User: The target is thioredoxin from Gammaproteobacteria: MRRITTHDELEAEAQRHAYLLLKISASWCNPCQIYSPIIESVSKTRSDISVAEVDVDDMPAIRETFHVRSVPTLIMFKNGSAVDSLIGSQAVENVHAWIDHTIQA

The starting nanobody is: EVQLVESGGGLVQAGGSLRLSCAASGFTVSEYMMGWYRQAPGKQRVVVASIWRLGSTDYANSVKGRFTISRDNAKNTVYLQMNSLKPEDTAVYYCARIDLLRGGGLTSWGQGTQVTVSS

The predicted pose of the binder on its target:
Amino acid sequence: MRRITTHDELEAEAQRHAYLLLKISASWCNPCQIYSPIIESVSKTRSDISVAEVDVDDMPAIRETFHVRSVPTLIMFKNGSAVDSLIGSQAVENVHAWIDHTIQA
Amino acid sequence: EVQLVESGGGLVQAGGSLRLSCAASGFTVSEYMMGWYRQAPGKQRVVVASIWRLGSTDYANSVKGRFTISRDNAKNTVYLQMNSLKPEDTAVYYCARIDLLRGGGLTSWGQGTQVTVSS
Repeated sequence: MRRITTHDELEAEAQRHAYLLLKISASWCNPCQIYSPIIESVSKTRSDISVAEVDVDDMPAIRETFHVRSVPTLIMFKNGSAVDSLIGSQAVENVHAWIDHTIQA
Repeated sequence: EVQLVESGGGLVQAGGSLRLSCAASGFTVSEYMMGWYRQAPGKQRVVVASIWRLGSTDYANSVKGRFTISRDNAKNTVYLQMNSLKPEDTAVYYCARIDLLRGGGLTSWGQGTQVTVSS
């Protein structure tokens, strides 16, 4: 999954795809590392979304802007508009169900 | 052409209530994540409440249970209902549109409305 480090990269990725799943992570966050393979599996299984990752220490404005209180957190974007978030590590089945919910809305 | 106009601020006694309004033009509020921010004197502007495009809401810990963000899509307006106000809530309150595709930043906001809570 692509790691994004600048606002310009994030804006470009959101413009390239109708749906962007953004994983909010941190290098000091062990649950984030454990969660990464699950999100990679989701990325490989689904063709309807783009998947990327941001480290809160690289882009601290993301944490403040989207009210991110803990990591890991997933945020779904539709055409650049933040749709919903899923807080914490989740089973892969729950991640897929949540994604479906955000797309159908 | 995007405009956000906050109103409803004022002076209120501790324990009182206010409802802030954010009238939006140039876009549809239900198509974006919207938020309320506040800036106390000498402090950074911080998020207070957010309403996501799907309608779920988030709040700063200091206001949970006391503040409620909502929107009226027919009026293209976002509200912040503030109950049980404390002197610590004294700040300028800003309505914001959060938009990942806006060049140069992640938010647009208005000029703000002053809320002053007296003890």

Reply: Every structure and every effect on binding described here comes from computation rather than measurement.

User: Numbering sequentially along each chain, what does R to W at position 53 of the binder do?

Reply: It is predicted to diminish binding sharply, so the starting design stays. In CDR2, R53 rests against the target's V83 and shares a backbone hydrogen bond with its A82. It also lies near the target's K78, so removing a positive charge might look helpful. With tryptophan, however, the binder cannot be placed reliably. The bulky ring may not fit, but there are no dependable new contacts to confirm that.

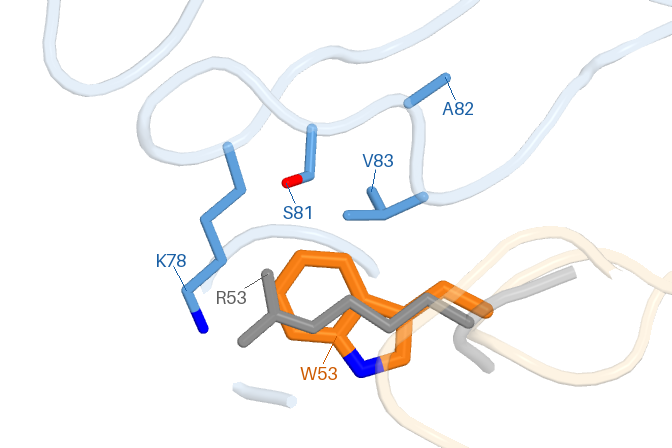
R to W at position 53, with the old side chain gray, the new one orange, and target residues K78, S81, A82 and V83 blue. The close-ups each come from a single predicted structure, whose polar contacts are dashed; the text counts only contacts that most of the models share.

User: What about L to W at position 100?

Reply: Predicted binding diminishes, and leucine stays. This CDR3 residue nestles among the target's L10, A14, F77 and G80, with a backbone hydrogen bond to G80. Tryptophan keeps L10 but otherwise meets the target's H7, M59, T65 and F66, while the binder's E31 loses its hydrogen bond to target S81. The ring is probably too large for leucine's niche.

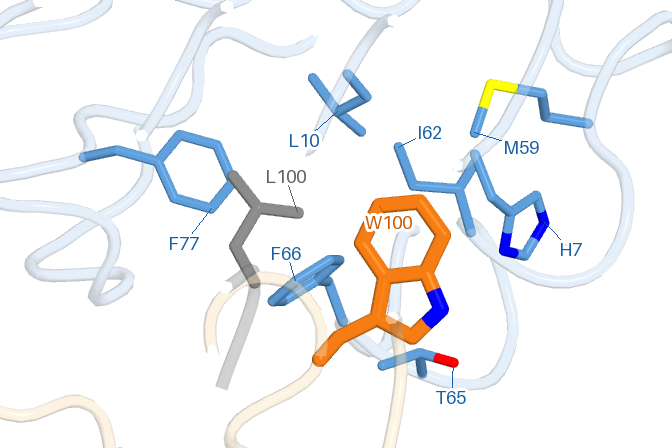
L to W at position 100, with target residues including H7, L10, F66 and F77.

User: And R to F at position 102?

Reply: Binding is predicted to stay about the same, so the edit is not kept. Arginine and phenylalanine both only graze the target's E11 from CDR3. Trading a charge for an aromatic ring with so little effect suggests this side chain contributes little.

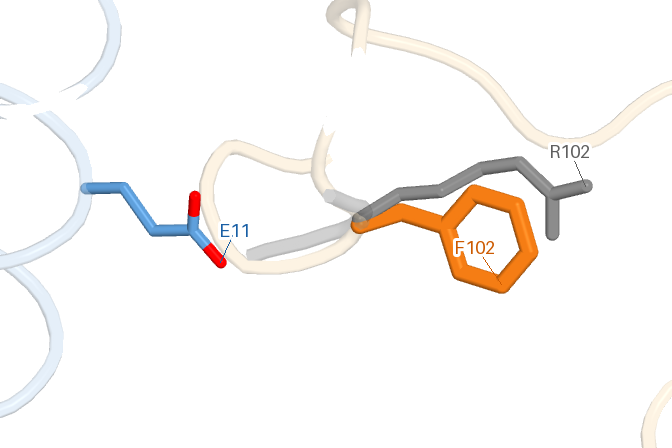
R to F at position 102, with the target's E11.

User: How does D to I at position 99 fare?

Reply: It leaves predicted binding essentially unchanged and is set aside. D99, in CDR3, brushes the target's G80, whereas isoleucine has no lasting partner. The backbone of binder R102 gains a hydrogen bond to target E11, and binder L101 loses contact with target A14, Q15 and N79. These changes may offset each other.

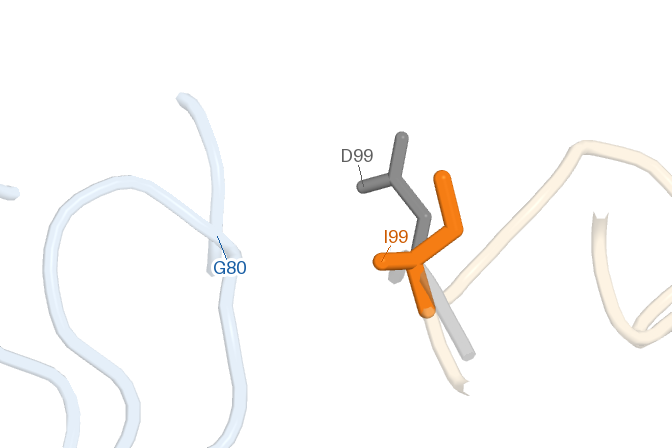
D to I at position 99, with the target's G80.

User: What happens with L to I at position 101?

Reply: This edit is predicted to boost binding, giving a new best design so far. Both side chains lie against the target's A14, Q15, N79 and G80, and away from CDR3 the binder's S50 gains contact with target H67. Isoleucine branches closer to the backbone and might settle the loop differently, but such similar contacts do not really explain the gain.

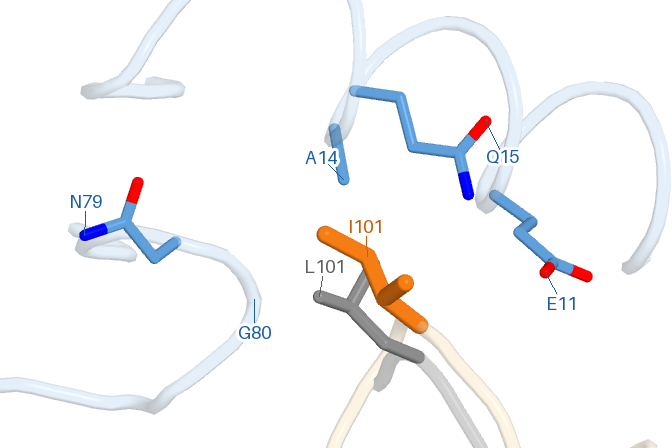
L to I at position 101, with the target's E11, A14, Q15, N79 and G80.

User: The next round pairs Y to N at position 32 with L to F at position 100. What is the result?

Reply: Together they are predicted to diminish binding greatly, and neither is kept. In CDR1, asparagine gives up the contact Y32 makes with the target's S81. F100 leaves the target's A14, F77 and G80 to sit against L10, M59, I62 and F66, its backbone bonding to H7. That resembles the displacement seen with tryptophan, though this round cannot separate the costs of the two edits.

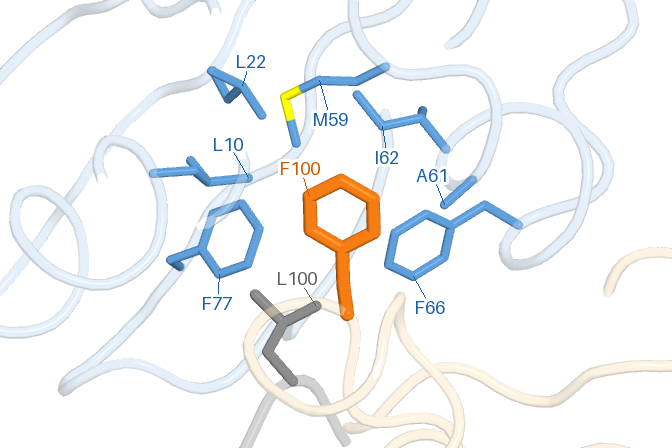
L to F at position 100, with the old binder laid onto the new pose and target residues including L10, M59, I62 and F66.

User: What does G to L at position 105 do?

Reply: Modelled binding diminishes steeply, so glycine remains. The backbone of G105, in CDR3, hydrogen-bonds to the target's H7, while leucine instead leans on target H7 and T65. New hydrogen bonds appear elsewhere, but the binder's S50 and I101 lose contact with target H67 and A14, respectively. The loop may need glycine's flexibility, although the contacts alone do not account for so large a drop.

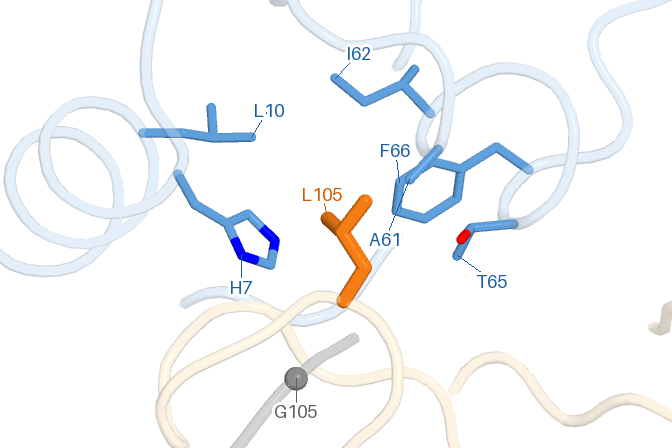
G to L at position 105, with the old binder overlaid on the new pose and target residues including H7 and T65.

User: How about W to R at position 52 together with D to H at position 99?

Reply: The pair is predicted to diminish binding and is dropped. W52, in CDR2, spreads across the target's F66, I75 and the strand from A82 to S85. Arginine retains only S85, to which it hydrogen-bonds, and H99 makes only glancing contacts. The whole binder shifts, and its M33 loses target F66. Losing the broad aromatic surface is a plausible cause, but histidine may contribute too.

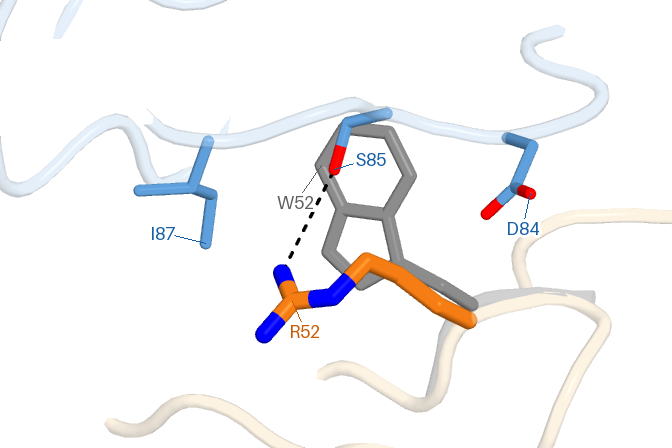
W to R at position 52, with the old binder laid onto the new pose and the target's D84, S85 and I87.

User: And S to R at position 56 with I to K at position 98?

Reply: These edits are predicted to boost binding, and both join I101 in the best design so far. In CDR2, S56 only skims the target's D84, whereas arginine forms a salt bridge with it and hydrogen-bonds to the side chain and backbone of target S85. In CDR3, I98 rests on the target's T65 and F66; lysine gives up F66 but keeps T65 and adds a hydrogen bond to its backbone. Both long, positive side chains seem to reach suitable oxygen partners, though neither can be credited alone.

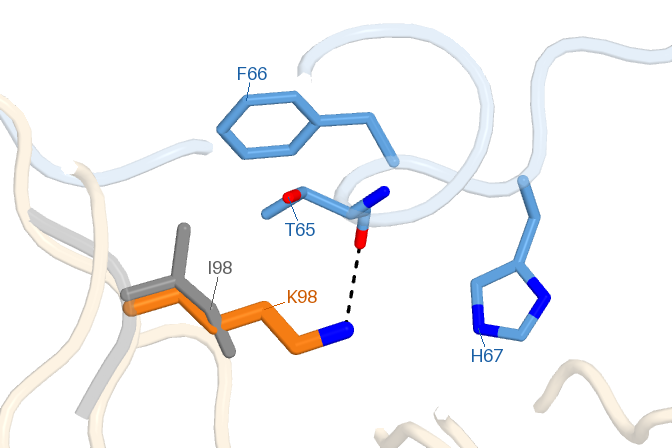
I to K at position 98, with the target's T65, F66 and H67.

User: What comes of L to Y at position 100?

Reply: Binding is expected to diminish, so L100 stays. Tyrosine abandons leucine's niche for the target's H7, M59, A61, I62 and F66, and the neighbouring binder residue I101 loses target Q15 and N79. Tryptophan, phenylalanine and tyrosine all relocate in much the same way, which suggests the niche suits a smaller aliphatic side chain.

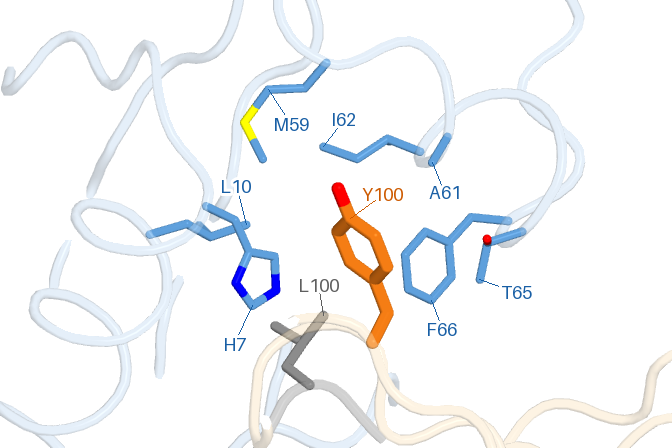
L to Y at position 100, with the old binder overlaid on the new pose and target residues including H7, M59, I62 and F66.

User: What about I to Y at position 101?

Reply: Predicted binding holds level, and isoleucine is retained. Tyrosine meets the same target residues, A14, Q15, N79 and G80. Unlike its neighbour at 100, this position apparently has room for a ring, though it gains nothing from one.

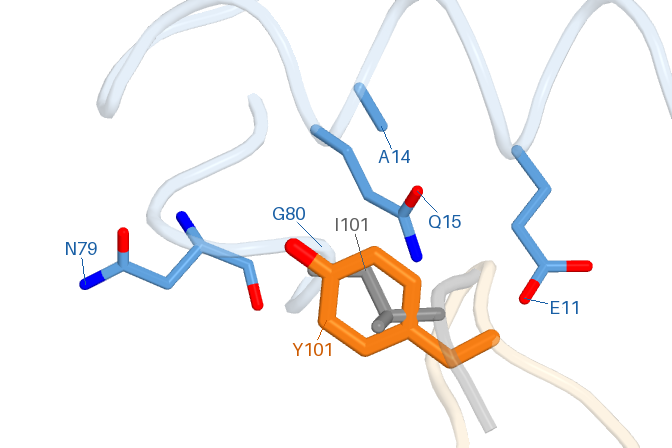
I to Y at position 101, with the target's E11, A14, Q15, N79 and G80.

User: How does W to E at position 52 turn out?

Reply: It is predicted to diminish binding severely and is discarded. Tryptophan covers the target's F66, I75 and A82 to S85, but with glutamate no reliable arrangement of the complex emerges. A smaller, charged side chain would probably cover this largely nonpolar patch poorly, and the target's D84 might repel it. Here the loss can be traced to position 52 alone.

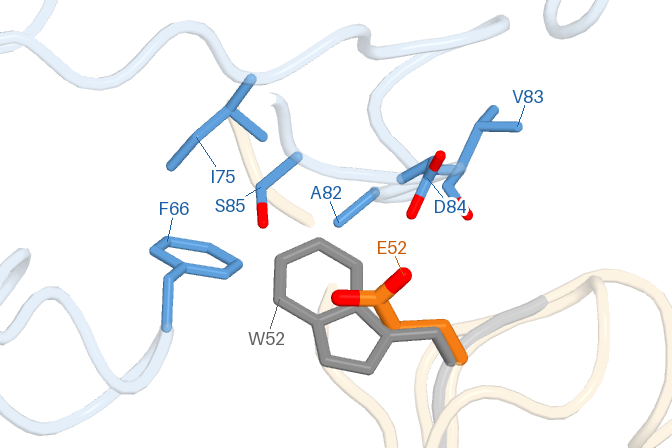
W to E at position 52, with the variant laid onto the earlier design's pose and the target's F66, I75 and A82 to S85.

User: This round combines D to P at position 58 and L to P at position 106. What follows?

Reply: Computed binding is greatly diminished, so neither proline carries forward. In CDR2, P58 touches the target's H67 just as aspartate does. In CDR3, P106 loses leucine's contacts with the target's H7, A61, I62 and T65, and the binder's L100 and I101 also shed some contacts. Lost helix coverage and proline's restricted backbone could both matter, but each edit's share is unknown.

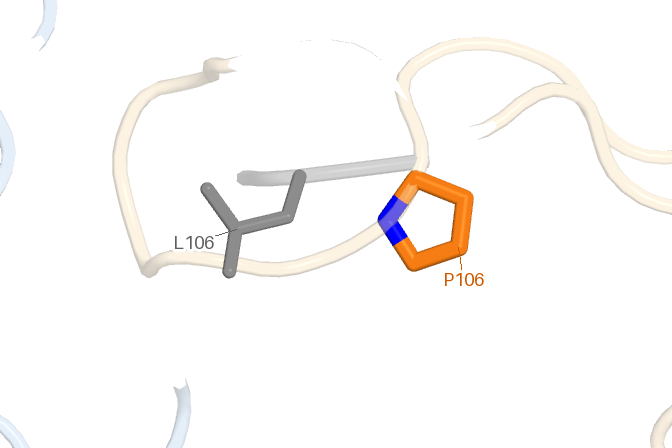
L to P at position 106, with the old binder laid onto the new pose and no target residue near enough to draw.

User: What does E to Q at position 31 change?

Reply: It makes little difference to predicted binding, and E31 stays. Either residue hydrogen-bonds to the target's S81 through the CDR1 backbone, which is probably why removing the side chain's charge hardly matters.

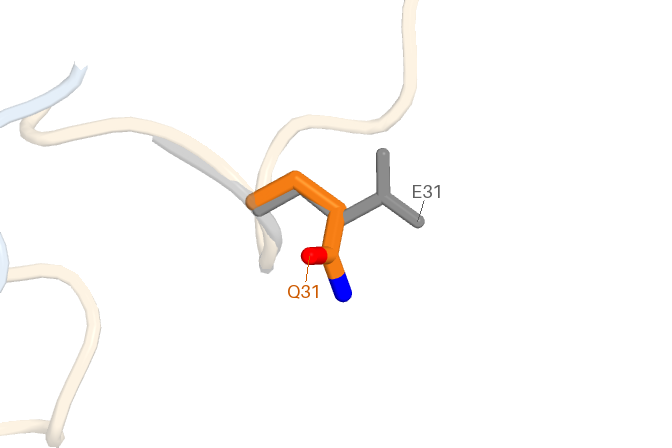
E to Q at position 31, with no target residue near enough to draw.

User: And Y to N at position 59?

Reply: No real change in binding is predicted, so tyrosine is kept. This CDR2 position also uses its backbone, bonding to the target's R69 before and after the edit. The ring appears dispensable for that contact.

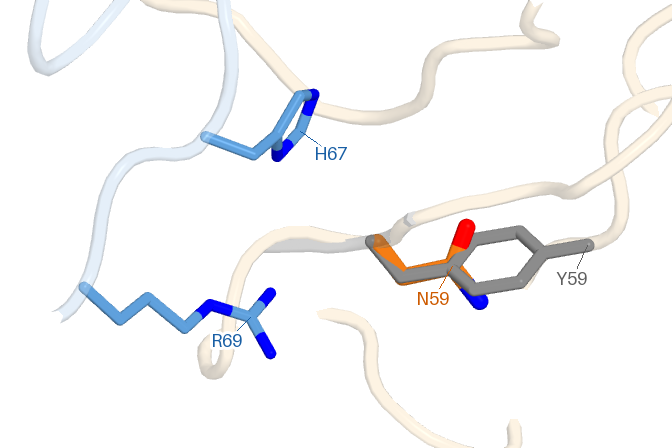
Y to N at position 59, with the target's H67 and R69.

User: What is the effect of T to V at position 107?

Reply: Valine is predicted to boost binding and becomes part of the best design so far. The edit replaces a hydroxyl with a methyl group in CDR3, keeping nearly the same shape. Both residues make only faint contact with the target's T65, and binder G103 loses its backbone hydrogen bond to target E11. The contacts leave this gain unexplained.

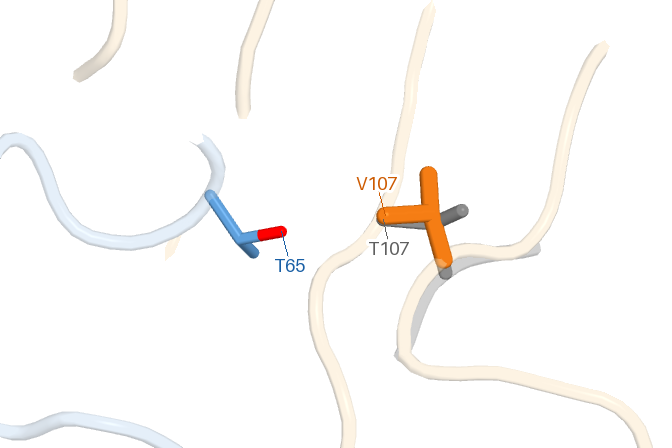
T to V at position 107, with the target's T65.

User: How about I to G at position 101?

Reply: The edit is predicted to diminish binding, so isoleucine stays. In this design I101 lies against the target's Q15, N79 and G80, while glycine keeps no consistent contact. Since leucine, isoleucine and tyrosine can all cover this patch, a substantial side chain seems useful, whether for contact or for steadying the loop.

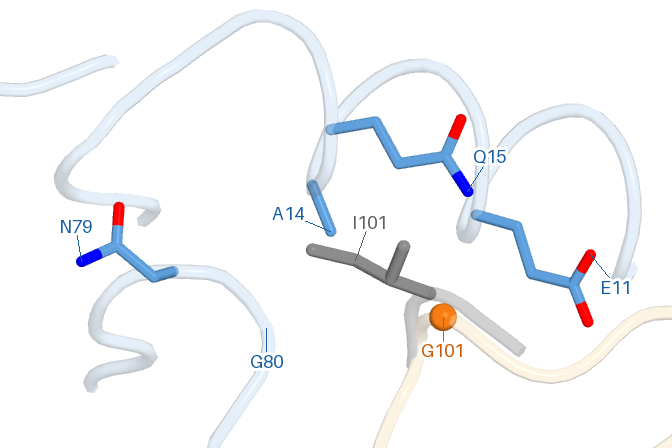
I to G at position 101, with the target's E11, A14, Q15, N79 and G80.

User: Which design is best overall?

Reply: It is the one carrying S to R at position 56, I to K at position 98, L to I at position 101 and T to V at position 107. Together these are predicted to boost binding greatly over the start, and the interface is modelled with confidence.

Its sequence is: EVQLVESGGGLVQAGGSLRLSCAASGFTVSEYMMGWYRQAPGKQRVVVASIWRLGRTDYANSVKGRFTISRDNAKNTVYLQMNSLKPEDTAVYYCARKDLIRGGGLVSWGQGTQVTVSS

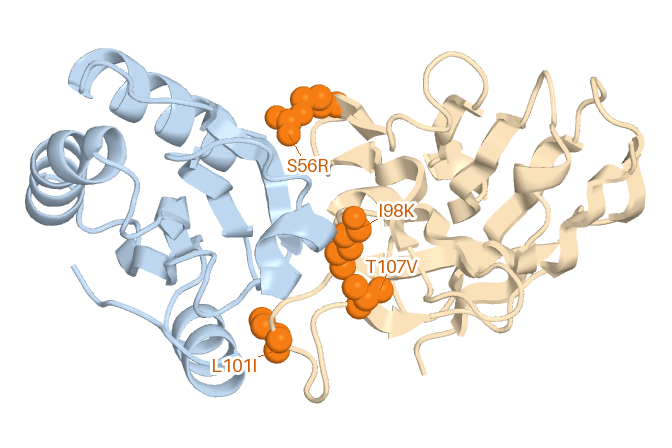
The whole final complex, with the target pale blue, the binder pale orange and the side chains that differ from the start as orange spheres.

User: What does this target want from a binder?

Reply: The predictions favor an interface carried mainly by CDR2 and CDR3. In CDR2, they favor tryptophan at 52 over the target's F66, I75 and the strand from A82 to S85, with R53 retained beside it and L54 bonding to the backbone of target V83. Long, positive side chains at 56 and 98 are favored as a pair, with R56 reaching target D84 and S85, and K98 the backbone of target T65.

In CDR3, they favor leucine at 100 among the target's L10, A14 and F77, and a substantial side chain at 101, where isoleucine and tyrosine do about equally well. Glycine is preferred to leucine at 105, and L106 covers the target helix at A61, I62 and T65. Valine is preferred to threonine at 107 for reasons that remain unclear.

The predictions argue against aromatic rings at 100, tryptophan at 53, glutamate at 52 and glycine at 101. Arginine at 52 and prolines at 58 and 106 are also suspect, though they appear only in paired edits. The single edits at 31, 59, 99 and 102, where contact is faint or runs through the backbone, leave predicted binding about the same.